The target is the SUEL-type lectin domain of SML, an L-rhamnose-binding lectin from Scomberomorus niphonius.

Target sequence: LSCDIGVISVQTALYGREDSETCIEGKSLQQISNTECSLLGAVDVLKSRCDGKKVCELSTNIFRPSDPCSDTYKYLQTKYNCF

Starting minibinder sequence: QNKLSKLEIRVEIFPDKKGTRLKIRGNHPDIRAAAGPFKSVFEAIRRAEEIVKEYEKEFGLPVDLTFVIADEQ

Predicted complex (target, then binder):
Amino acid sequence: LSCDIGVISVQTALYGREDSETCIEGKSLQQISNTECSLLGAVDVLKSRCDGKKVCELSTNIFRPSDPCSDTYKYLQTKYNCF
Amino acid sequence: QNKLSKLEIRVEIFPDKKGTRLKIRGNHPDIRAAAGPFKSVFEAIRRAEEIVKEYEKEFGLPVDLTFVIADEQ
């Protein structure tokens, strides 16, 4: 993530899965069918890493030690602003 | 007629056999892009941010931007 003007302010974050239409190429129904999968505190993790910075590198590896739902193919979904 | 008050843009960044790729969609049919392969997620995000800025300039509307980064295979 980066800002030309201002600094990063993370607004929302999800690590998990909340629909069956995102990041589905090559995945089975079993990997995408659980749409109530989210890691508690994912927004706080991302804020601690990125808030107040002009540049922040993202990786799903920072969430990997905590698995909110085994066998579900997960993604990181985030919104941020530059303020 | 375009009645949008803002652009809602969703950037999906995902691995494939050739490397990291991106796909962009939005609440307007002309918001469609794909790019890659990239060497890293960081490079893919940087390219996506450039593309989104071009849409913002073209439409003259504020952007509500969501990034989606797929977990590793």

All structures and binding effects described here are predicted by computation, and none has been measured in a laboratory.

Round 1 applies Glu12Tyr/Ala70Arg to the starting binder, our first baseline, and predicted affinity falls. The binder's Glu12 lies against target Cys23 and hydrogen-bonds to its backbone, whereas tyrosine finds no lasting partner. Arg70 keeps alanine's contacts with target Cys23 and Tyr73, but binder Arg10 and Val68 both let go of target Thr22. The larger side chains may fit this patch poorly, though neither is tested alone. Both edits are dropped.

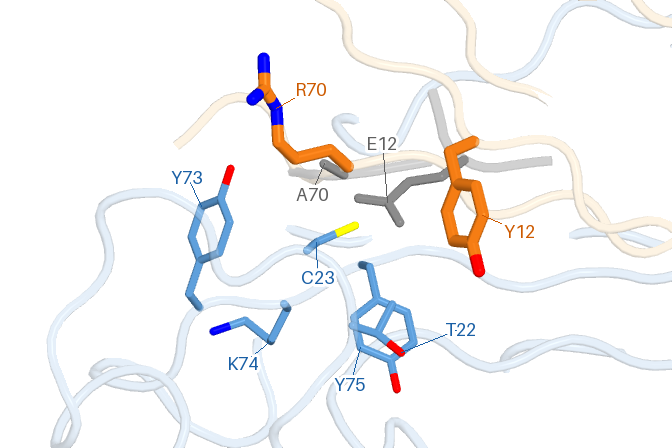
Glu12Tyr/Ala70Arg near target Thr22, Cys23 and Tyr73, with old side chains in gray, new ones in orange and target residues in blue. Dashes in these pictures mark polar contacts in a single prediction; the text counts only contacts that most of the models share.

Round 2 tries Phe42His/Arg46Leu/Thr66Tyr, which is predicted to be harmless but no help. On the binder's helix, His42 retains phenylalanine's contact with target Glu57 but not Val55, and Leu46 gives up a faint touch on target Ser2. On the binder's fourth strand, Thr66 rests against target Gln77 and Lys79, while tyrosine keeps only Lys79. New packing by binder Asp64 and Leu65 may compensate. The baseline stands.

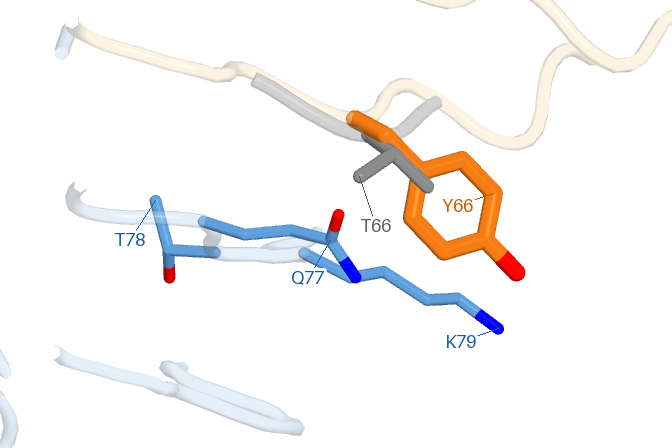
Thr66Tyr beside target Gln77, Thr78 and Lys79.

In round 3, Val68Ile/Asp71Glu/Glu72Pro leaves predicted affinity about level. Ile68 meets target Thr22, Tyr75 and Gln77, just as valine does, and Pro72 only grazes the target. Glu71, a carbon longer than aspartate, forms a salt bridge with target Lys74 but lacks the old hydrogen bond to Thr60. Binder Arg10 also loses its hydrogen bonds, so gains and losses may cancel. Nothing is carried forward.

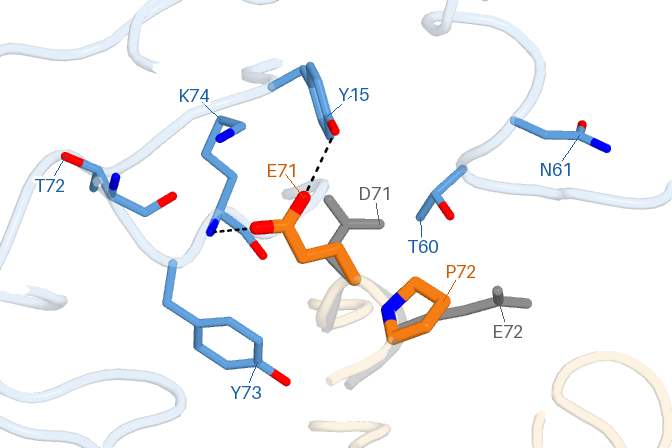
Asp71Glu/Glu72Pro with target Tyr15, Thr60, Tyr73 and Lys74.

Round 4 brings Glu49Lys/Ala70Pro/Asp71Glu, and the design is neither superior nor inferior by the score. Despite its reversed charge, Lys49 still hydrogen-bonds to target Tyr80 and the Ser2 backbone, suggesting that an acid is not essential there. Pro70 keeps alanine's partners and Glu71 again pairs with target Lys74, while binder Glu12 parts from target Cys23. The edits are set aside.

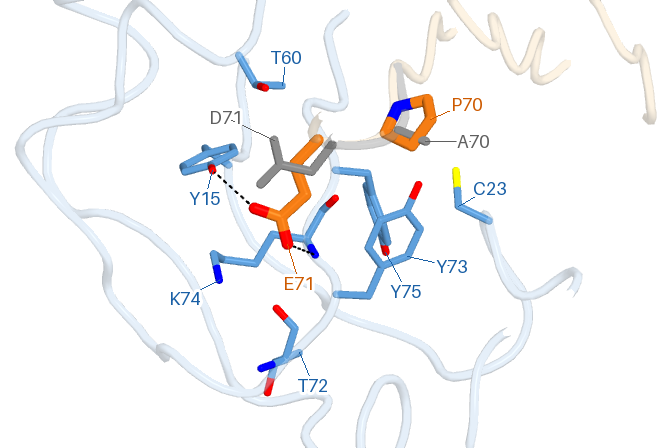
Ala70Pro/Asp71Glu among target Tyr15, Cys23, Tyr73 and Lys74.

With Arg10Leu/Glu49Ala/Asp71Gln, round 5 yields a comparable predicted binder. Leucine and alanine cannot make the side-chain hydrogen bonds that link Arg10 to target Thr22 and Gln77, and Glu49 to target Ser2 and Tyr80. Gln71 loses aspartate's bonds to target Tyr15 and Thr60 but preserves the backbone links. The lost bonds may be worth little, as exposed ones often are, or new contacts may replace them, including a salt bridge from binder Lys23 to target Glu25. The baseline is unchanged.

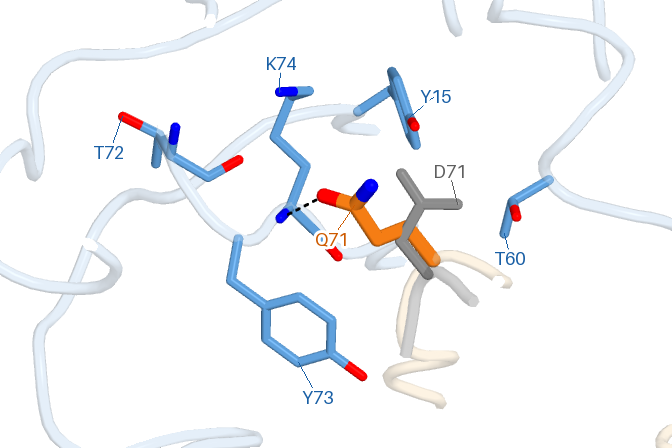
Asp71Gln facing target Tyr15, Thr60 and Lys74.

Round 6 tests Leu65Phe/Phe67Asn/Ile69His and gives a poorer predicted binder. All three sit on the fourth strand, which pairs with a target strand through backbone hydrogen bonds to Leu76 and Thr78. Those bonds survive, but Asn67 loses phenylalanine's packing against target Tyr80, and His69 loses isoleucine's against target Leu58 and Leu76. Although Phe65 picks up the Tyr80 contact, putting polar groups against this hydrophobic surface is the likely cost. The edits are discarded.

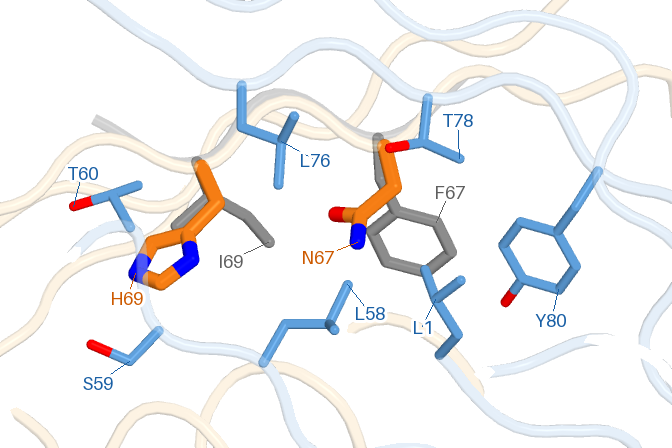
Phe67Asn/Ile69His opposite target Leu1, Leu58, Leu76 and Tyr80.

Round 7 makes Ile45Val/Val68Ile/Glu72Pro, and predicted affinity falls slightly. Ile45 reaches from the helix to target Leu1 and Leu58, while the shorter valine only brushes Leu1. Ile68 keeps the same neighbors, and Pro72 gains packing and a backbone hydrogen bond with target Arg64. Thinner hydrophobic contact at position 45 is a plausible cause, although binder Arg10 and Glu12 also lose hydrogen bonds. The baseline stays.

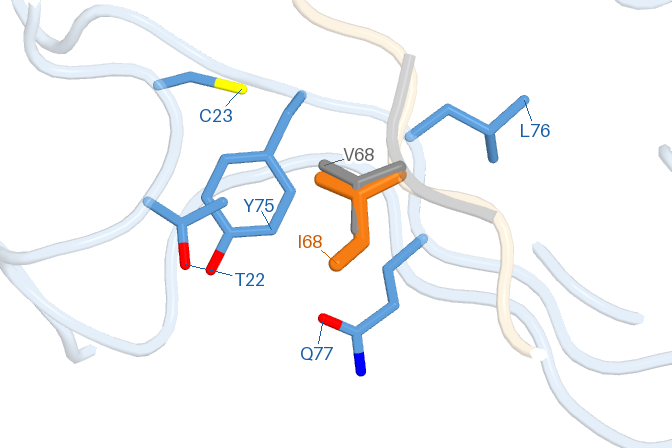
Val68Ile next to target Thr22, Tyr75 and Gln77.

Glu12Trp/Arg46Phe/Thr66Gln, in round 8, is predicted to be harmful. Trp12 loses glutamate's hold on target Cys23 and merely skims Thr22. Phe46 is as marginal as the arginine it replaces, and Gln66 keeps target Gln77 but not Lys79. As in round 1, a large aromatic at position 12 comes with binder Arg10 and Val68 losing target Thr22, which suggests a poor fit without proving it. None of these edits is kept.

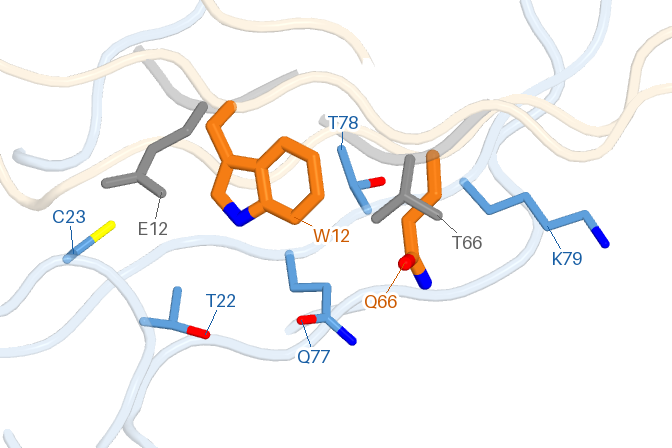
Glu12Trp/Thr66Gln with target Thr22, Cys23, Gln77 and Lys79.

Round 9 introduces Arg10Asn/Phe42Tyr, and predicted affinity hardly moves. The short Asn10 makes none of arginine's hydrogen bonds to target Thr22 and Gln77, another hint that they are dispensable. Tyr42, like histidine earlier, touches target Glu57 but not Val55, so this helix position appears to accept several kinds of ring. The starting design remains the baseline.

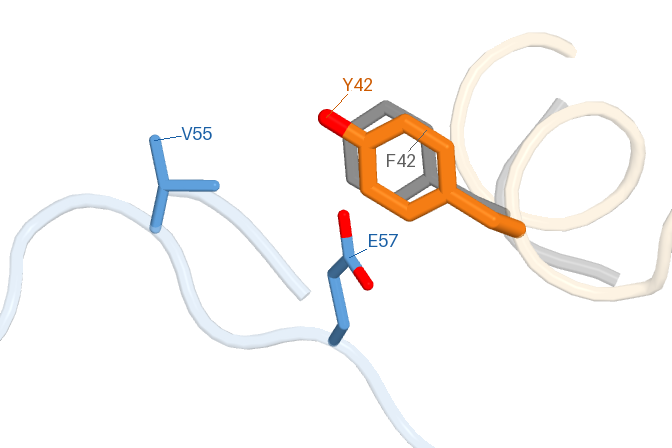
Phe42Tyr alongside target Val55 and Glu57.

In round 10, Leu65Ala/Val68Ile/Glu72Pro is predicted to be neutral. Leu65 has only glancing contact with target Thr78, Lys79 and Tyr80, so trimming it to alanine probably sacrifices little at the interface. Ile68 occupies valine's site, and Pro72, like glutamate, scarcely reaches target Thr60. The edits are not adopted.

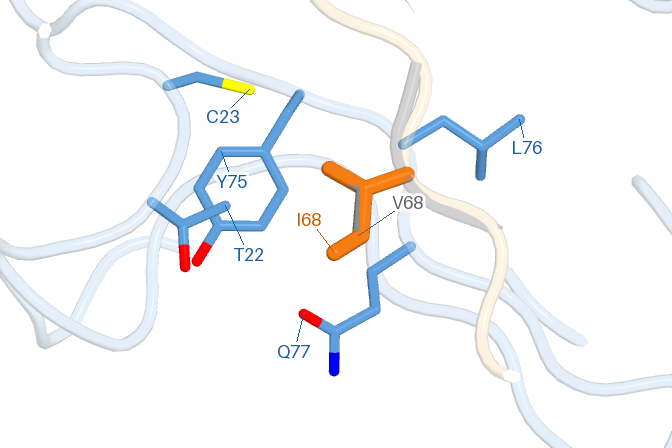
Val68Ile and the surrounding target residues Thr22, Tyr75 and Gln77.

Round 11 combines Phe14Ile/Asp71Glu, and predicted affinity rises. Ile14 lightly touches target Tyr73, where phenylalanine has no stable contact. Glu71 keeps the hydrogen bond to target Tyr15, lies along Tyr73 and Lys74, and forms a salt bridge with that lysine. The longer acid is a tempting explanation, but it brings no net gain in rounds 3 and 4. Either its companions there mask a benefit or Ile14 contributes here. Both edits enter the baseline.

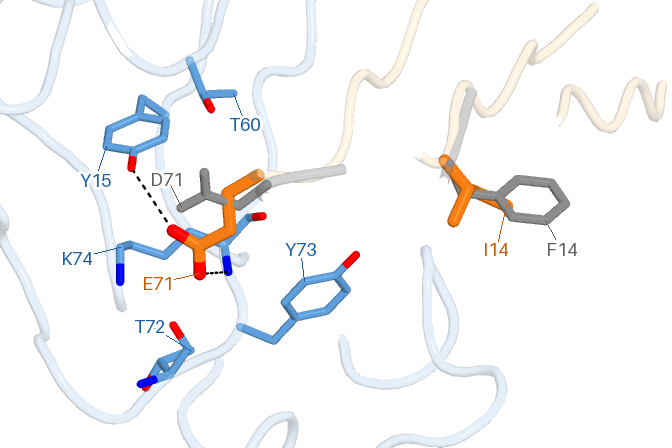
Phe14Ile/Asp71Glu near target Tyr15, Thr60, Tyr73 and Lys74.

Round 12 adds Asp16Met/Val68Ile/Gln73Asn to this new baseline and comes out about equal by the score. Neither aspartate nor methionine at loop position 16 engages the target, and Ile68 finds no new partner. Binder Gln73 leans on target Tyr73, whereas asparagine hydrogen-bonds to target Lys27 instead, perhaps an even trade. These edits are left behind.

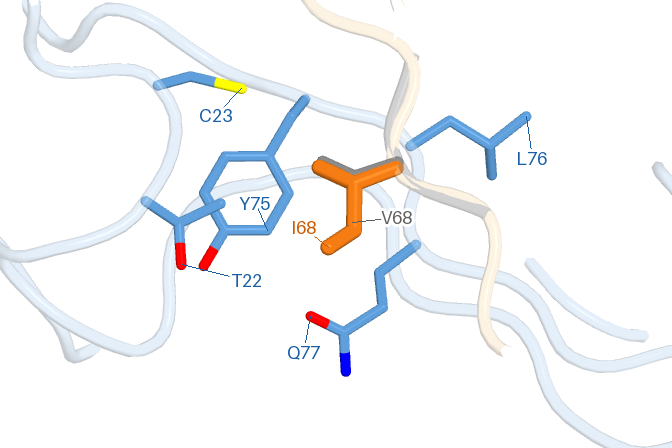
Val68Ile shown with target Thr22, Cys23, Tyr75 and Gln77.

Val68Ile/Glu72Pro follows in round 13, with essentially no change in predicted affinity. Position 68 still sits against target Thr22, Tyr75 and Gln77, and position 72 stays on the fringe of target Thr60. The pair's neutrality here supports Ile45Val as the cause of round 7's slight decline, although the baseline has since changed. The round 11 design is retained.

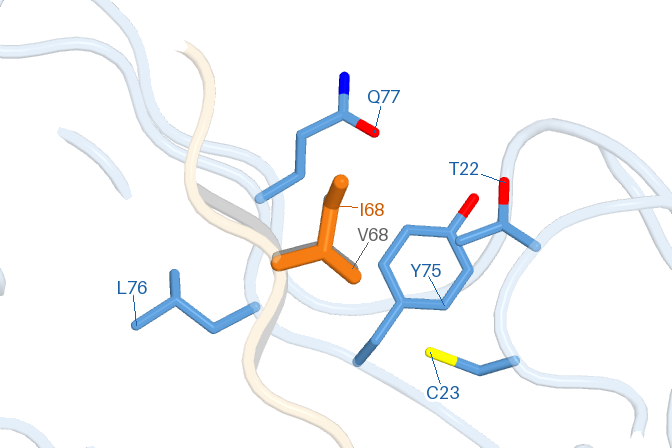
Val68Ile by target Thr22 and the strand from Tyr75 to Gln77.

Round 14 uses Asp64Glu/Leu65Ala/Val68Ile and produces a better predicted binder. Glu64 preserves aspartate's salt bridge with target Lys79 and now also packs against that lysine, as its extra methylene could allow. Ala65 remains peripheral, and Ile68 has its usual neighbors. Since those two bring no gain in round 10, Glu64 is the likeliest contributor, but it is never tested alone. All three edits join the baseline.

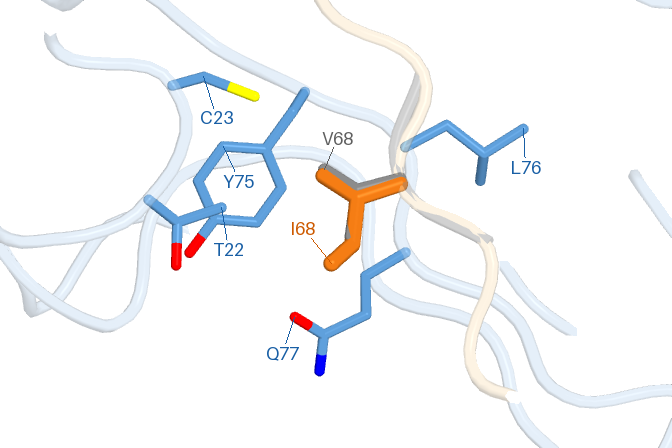
Val68Ile viewed with target Thr22, Tyr75, Leu76 and Gln77.

In round 15, Lys57Arg/Glu72Pro/Gln73Asn is predicted to be helpful. Binder position 57, on the helix, has no lasting target contact as either residue, and Pro72 only brushes target Thr60 and Tyr73. Asn73 replaces glutamine's packing with hydrogen bonds to target Lys27 and Tyr73. Proline may stiffen the loop in a shape that suits asparagine, since neither brings a gain in earlier combinations. Yet binder Glu71 loses its bond to target Tyr15 and its salt bridge with Lys74, so the contacts explain the result only partly. The edits are kept.

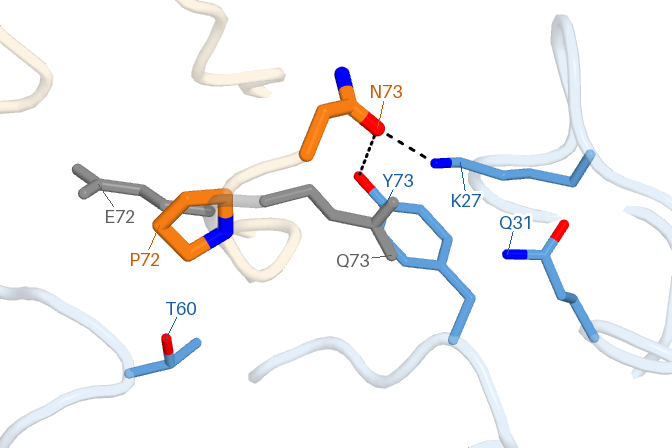
Glu72Pro/Gln73Asn with target Lys27, Gln31, Thr60 and Tyr73.

The best design overall carries Phe14Ile/Lys57Arg/Asp64Glu/Leu65Ala/Val68Ile/Asp71Glu/Glu72Pro/Gln73Asn. It is a far better predicted binder than the starting design, and its interface is modelled with confidence.

Final sequence: QNKLSKLEIRVEIIPDKKGTRLKIRGNHPDIRAAAGPFKSVFEAIRRAEEIVKEYEREFGLPVEATFIIAEPN

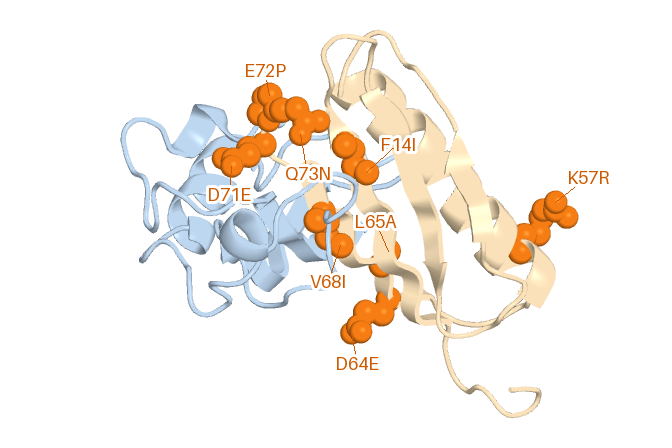
The whole final complex, with the target in pale blue, the binder in pale orange and side chains that differ from the start as orange spheres.

Against this target, the predictions favor a binder strand whose positions 67 and 69 pair with the backbone of target Thr78 and Leu76. Hydrophobic side chains appear to suit this core: Phe67, Ile69 and valine or isoleucine at 68, supported from the helix by Ile45 and a ring at 42. At the strand's ends they favor glutamates, with binder Glu64 against target Lys79 and binder Glu71 against target Tyr73 and Lys74, where packing and backbone bonds persist even without the salt bridge. Beyond these, the favored loop has Pro72 followed by a hydrogen-bonding Asn73. The binder's Arg10 and Glu49 seem replaceable, and position 65 can be small.

The predictions argue against polar residues at binder positions 67 and 69, large aromatics in place of Glu12 and, more tentatively, a shorter side chain at 45 or arginine at 70. Because every round changes several residues together, each preference for a single position remains an inference.